# Substitutions in a minibinder for cyclic pyranopterin monophosphate synthase

Target, cyclic pyranopterin monophosphate synthase: MSTLTHFNAKGEAHMVDVGDKSVTHRVAVAEGHITMEPETLALIRSGTHKKGDVLGIARVAGIMASKKTSELVPLCHPISLTHVEVELSTADSPPSVHCRVTAETRGQTGVEMEALTAVQVALLTVYDMCKAVDRFMTMGGVRLVHKSGGKSGTWDLKGSG

Starting minibinder: GFDFDDPEDQEKRKKFMKLYKKYMKKLMKENDIPESYLDFSVFDPDKPYFNSEEGKNFFLFMKNTVENNMRGPDADEMKKVLQ

Co-folded model of the target and the binder:
Amino acid sequence: MSTLTHFNAKGEAHMVDVGDKSVTHRVAVAEGHITMEPETLALIRSGTHKKGDVLGIARVAGIMASKKTSELVPLCHPISLTHVEVELSTADSPPSVHCRVTAETRGQTGVEMEALTAVQVALLTVYDMCKAVDRFMTMGGVRLVHKSGGKSGTWDLKGSG
Amino acid sequence: GFDFDDPEDQEKRKKFMKLYKKYMKKLMKENDIPESYLDFSVFDPDKPYFNSEEGKNFFLFMKNTVENNMRGPDADEMKKVLQ
């Protein structure tokens, strides 16, 4: 069976058929960031708690988005996620919030789109909450950094080259 | 705007945070997200966080988001208690 695409022979969009793929444990990790003014970052940071208030809301939003990916990305199969972890942290150089999402399933298709969607919505939520005090935030660096499972094996983002 | 030293404004803030907490719990339950994923003490007026600078900033972020972006009956209810 050849690999199916999102488009049929007439160039019309269609959902990829996954019925012949084995059920395996599948993992994807994605990351991204949002840069901001130093003053904005200072307002976001909680003193002693890793589940900070703004970042806590953003983490919930990312998890919700991973579960709704097939409603947002038109040709994605609905997937039952077994695990989603959204990790948000802060950095100073440049002032930013970083997001790393790990998504897992046992299924016939990977969870790359779920991880990527979660990253983007978590960062969008940080943007939404902070836009009244910072109009120049930039979301960027959204990418897949790891996948495993399925017939194509394990992949990790390499350095240069 | 909002005056953190005004007892009437602080009562409005307490009502607002209670409604927002209720909304977040509903939303998380509907999406099968465990309550451990959010620290609900950030909404609690009886915790020290509420009167910290971080807690005040959190309220202002939430107020701005609800006033500017949120739509529907939950948003309308939250906006009303701030009036």

All structures and binding effects described here are computational predictions, and none comes from experimental measurement.

## The connecting loop and its flanking helices

I33W, in the binder's loop, is predicted to impair binding severely. I33 rests against I63 on a target helix, whereas the tryptophan variant cannot be placed on the target with confidence. The indole may be too bulky for a site that suits a compact aliphatic side chain.

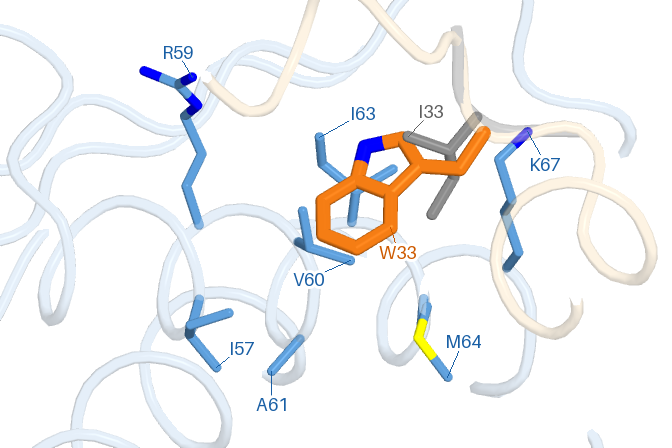
I33W laid onto the earlier pose, with the old side chain gray, the new one orange, and target residues including I63 and M64 blue. In every panel, a dashed line is a polar contact in that particular model; the text counts only contacts that most of the models share.

With N57Y, in binder helix 2, predicted binding is essentially unchanged. Tyrosine lies against target L43, which asparagine only grazes, but binder N69 loses its hydrogen bond to target K131. Gain and loss may cancel, and the starting design remains the incumbent.

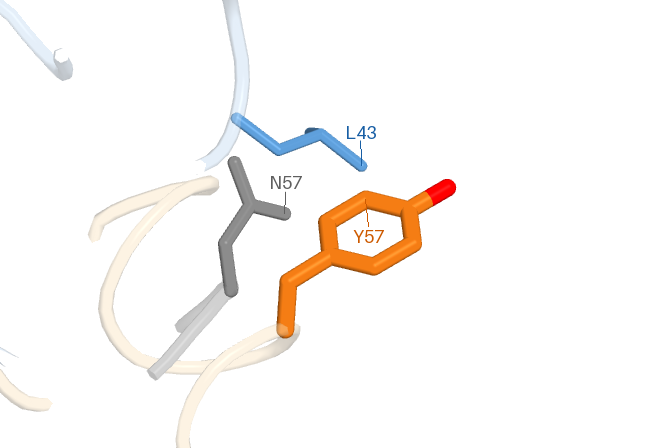
N57Y beside target L43.

The variant combining Y20M in helix 1 with T65F in helix 2 ranks lower. Both original residues are peripheral, with Y20 brushing target I57 and T65 skirting target D128 and M129. The variant has no reliable bound model, and neither substitution can be blamed individually.

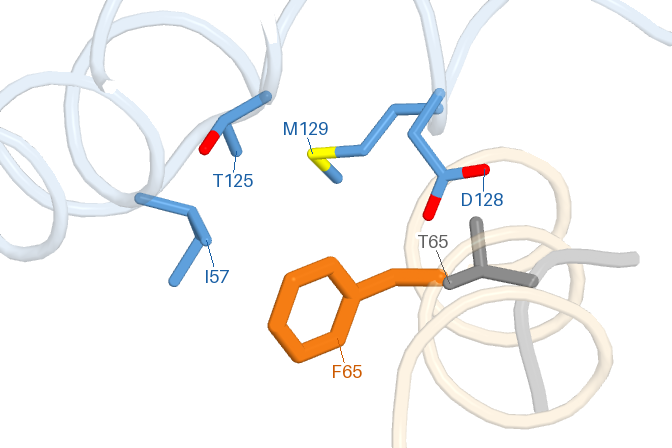
T65F with target T125, D128 and M129.

## Polar contacts along helix 2

N69S is predicted to improve binding. Serine keeps asparagine's hydrogen bonds to target D128 and K131 but no longer presses against D128. A small hydroxyl side chain may satisfy these charged partners with less crowding. This variant becomes the incumbent.

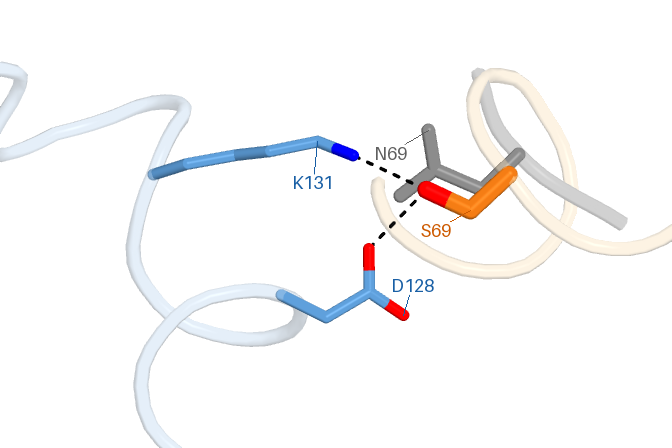
N69S with target D128 and K131.

With E54Q, predicted affinity increases. Glutamine preserves the contact with target S46 and adds a hydrogen bond to its backbone. An amide can donate a hydrogen bond where a carboxylate cannot, which plausibly explains the gain. E54Q is carried forward.

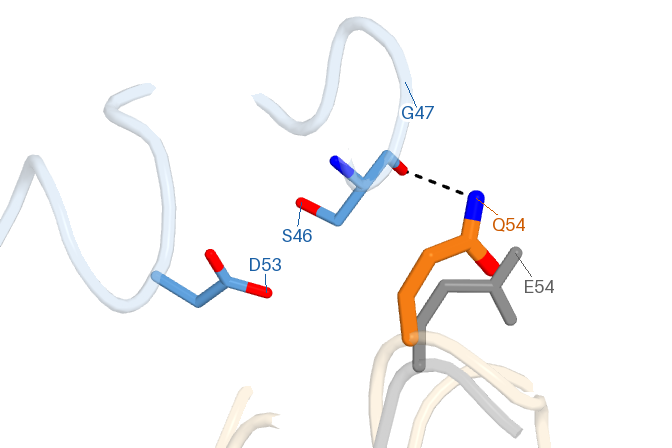
E54Q near target S46, G47 and D53.

## The target's hydrophobic helical face

M24E, in binder helix 1, is predicted to be deleterious. Methionine spans target I57 and V60, while glutamate retains only I57, and binder F58 also loses contact with target V54. Poorer coverage of this nonpolar patch is a likely cause, perhaps compounded by the added charge.

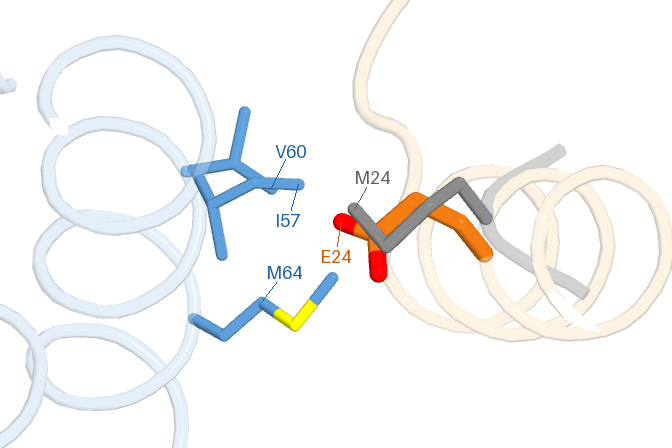
M24E facing target I57, V60 and M64.

F58R, in helix 2, ranks far lower than the incumbent. The phenyl ring covers target D53, V54 and I57, but with arginine no dependable binding pose emerges. Although arginine could in principle pair with D53, this site appears to need a broad nonpolar surface.

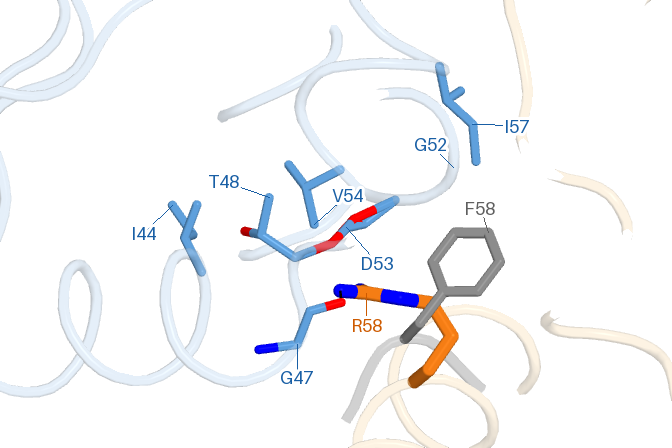
F58R among target D53, V54 and I57.

When the loop substitutions D32K and I33L are made together, predicted binding is greatly reduced. D32 lightly contacts target K67, whereas K32 finds no stable partner. Leucine still meets target I63 and M64, as isoleucine does, yet binder Y49 loses target H49 and binder F58 loses target V54. Repulsion between the lysines or altered branching at position 33 could shift the binder, but the pair does not separate these possibilities.

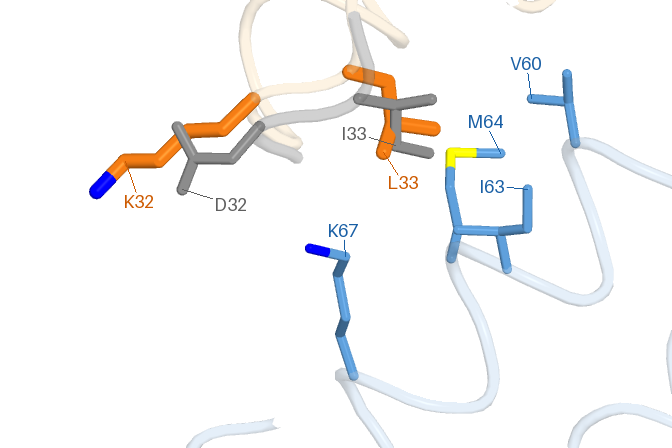
D32K and I33L with target I63, M64 and K67.

M62L, in helix 2, is predicted to be beneficial. The side chain changes partners, from target I57 to target M129. Branched, less flexible leucine may fit better there, while other binder residues continue to cover I57. The incumbent now carries N69S, E54Q and M62L.

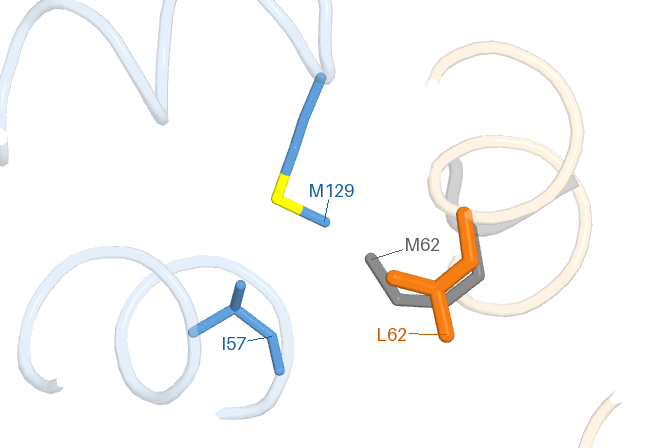
M62L with target I57 and M129.

## The loop and neighboring positions

Pairing Y37E in the loop with F61L in helix 2 gives a variant that ranks higher. Position 37 keeps its backbone hydrogen bond to target R59 and its contact with target I63. F61 sits against target L43, V54, M129 and C130, whereas leucine only skims the last three.

Elsewhere, binder D32 gains a backbone hydrogen bond to target K67, and binder V42 and N57 settle against target D53 and L43, respectively, while binder D39 leaves target K51. The binder may be seating itself more favorably overall, though neither substitution can take sole credit. Both enter the incumbent.

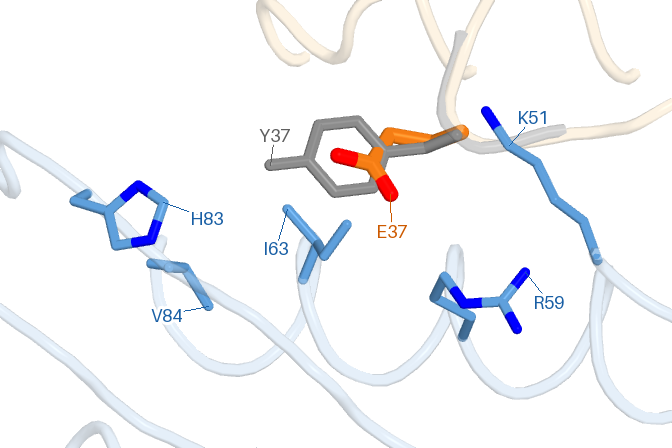
Y37E near target K51, R59 and I63.

The loop substitution L38F is predicted to be neutral. The ring keeps leucine's contacts with target G56 and I57 and extends to G52 and V60. Binder Y20 also reaches target I57, and binder D39 forms a backbone hydrogen bond with target K51. However, binder N31 loses its backbone hydrogen bond to target K67, and binder V42 loses target D53. The larger side chain seems to trade contacts between regions, and L38 stays.

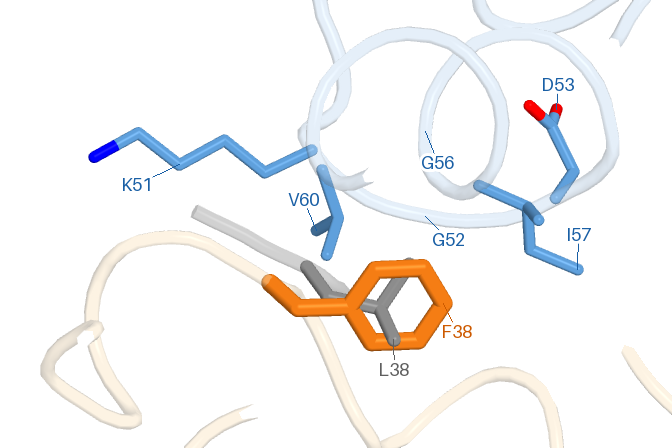
L38F with target G52, G56, I57 and V60.

With I33K, predicted affinity decreases sharply. Isoleucine lies against target I63 and M64, and the lysine variant yields no trustworthy complex. A charge probably suits this nonpolar patch poorly, especially near target K67. Taken with I33W, this suggests that both shape and hydrophobicity matter here.

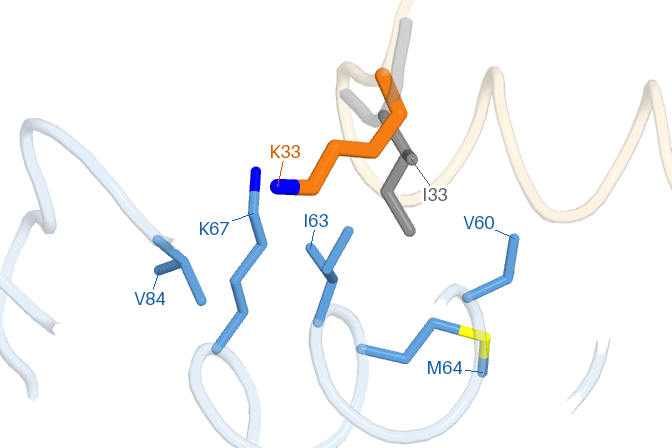
I33K laid onto the earlier pose, near target I63, M64 and K67.

E37Q ranks about level with the incumbent, which keeps E37. Like tyrosine and glutamate, glutamine makes the backbone hydrogen bond to target R59 and touches target I63. A negative charge therefore seems unnecessary, consistent with a hydrogen bond that comes from the main chain.

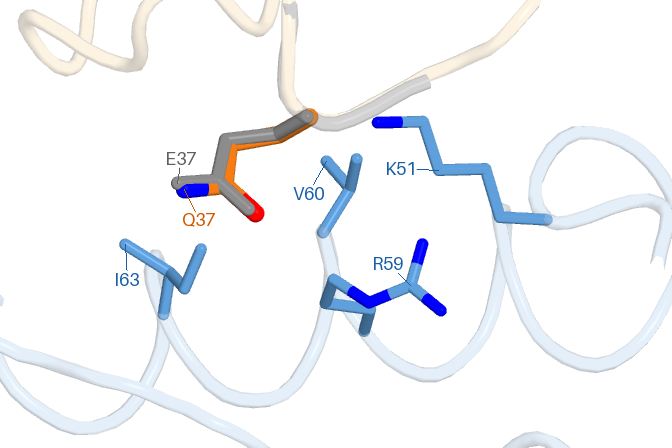
E37Q beside target R59 and I63.

## Around target D53 and I57

Together, the loop substitutions S41L and F43W are predicted to impair binding. The faint contact of S41 with target H49 disappears with leucine. Tryptophan engages target I57 more fully than phenylalanine and hydrogen-bonds to the backbone of target G52. Binder D39 and V42 gain contacts with target K51 and G52, respectively, but binder V42 and Y49 both lose their packing against target D53. That loss may outweigh the gains, though it cannot be assigned to either substitution.

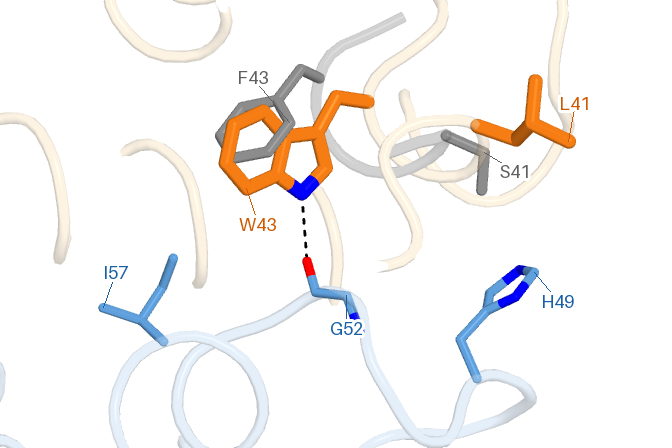
S41L and F43W with target H49, G52 and I57.

F58V, in helix 2, is predicted to be strongly deleterious. Valine still reaches target D53 but misses V54 and I57. Binder L62 shifts from target M129 to I57, and binder M24 loses I57. Since both valine and arginine fare badly, the position appears to need size and nonpolar character together.

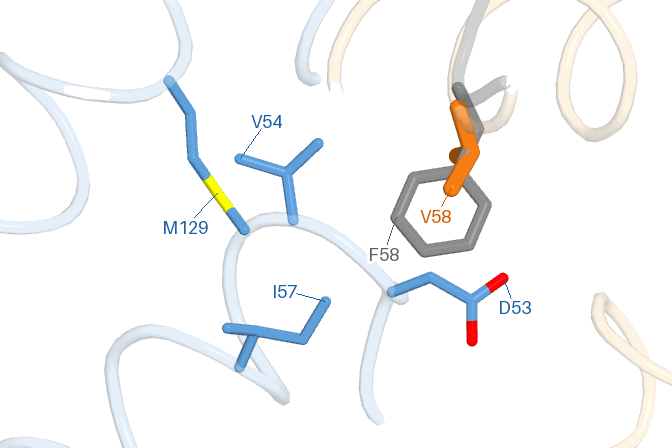
F58V with target D53, V54, I57 and M129.

F43I leaves predicted binding about the same and is not adopted. The marginal contact of this loop residue with target I57 vanishes. Binder Y20 picks up I57 as binder M24 and L38 release it, and the loop gains contacts at target K51 and G52 while binder V42 loses target D53. Position 43 itself seems to contribute little directly.

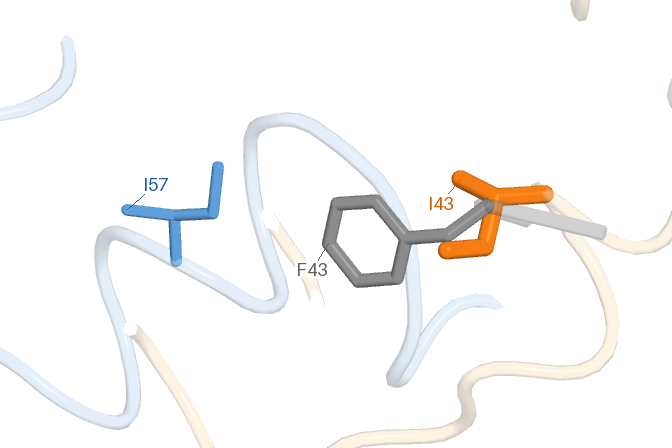
F43I near target I57.

For M24L, in helix 1, predicted binding is reduced. Leucine holds target I57 but loses V60, just as glutamate does. Binder L38 gives up target I57 for V60, and binder V42 loses target D53. Hydrophobicity alone thus seems insufficient, and methionine's long, flexible chain may be what bridges the patch.

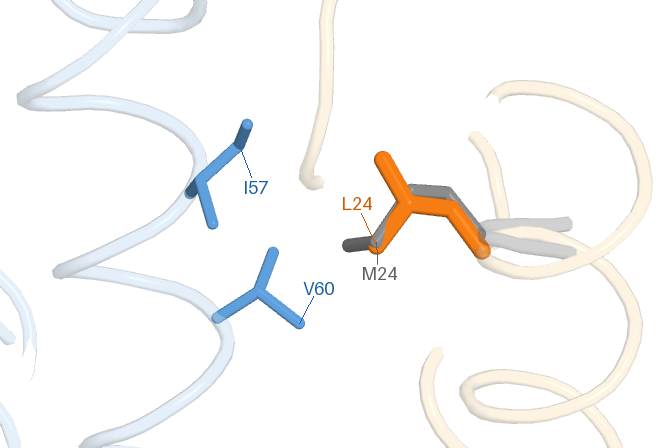
M24L facing target I57 and V60.

## The interface as a whole

The best design carries Y37E, E54Q, F61L, M62L and N69S, and its predicted binding ranks far above that of the start.

Its sequence: GFDFDDPEDQEKRKKFMKLYKKYMKKLMKENDIPESELDFSVFDPDKPYFNSEQGKNFFLLLKNTVENSMRGPDADEMKKVLQ

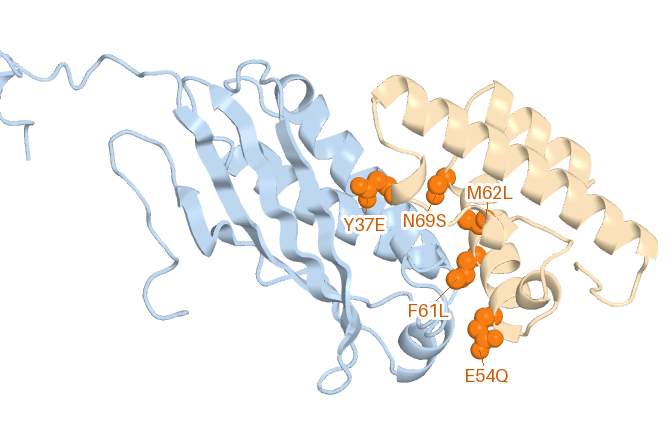
The final complex, with the target pale blue, the binder pale orange, and side chains that differ from the start as orange spheres.

The predictions favor a binder that covers the target's nonpolar helical face with closely fitted side chains. Binder F58 supplies a large ring against target D53, V54 and I57, binder M24 bridges target I57 and V60, and binder I33 fits against target I63 and M64. Leucine at binder position 62 extends this coverage to target M129.

Around that core, the predictions favor neutral hydrogen-bonding residues: serine at 69 for target D128 and K131, and glutamine at 54, although its bond to target S46 is not evident in the final model. Binder E37 and L61 are favored as a pair, in a design whose loop backbone bonds to target K51, R59 and K67. Binder positions 37, 38, 43 and 57 tolerate some variation.

The predictions argue against charged residues at binder positions 24, 33 and 58, shorter side chains at 24 or 58, and extra bulk at 33. They also give no advantage to added contacts at 38 or 57 that displace existing ones elsewhere.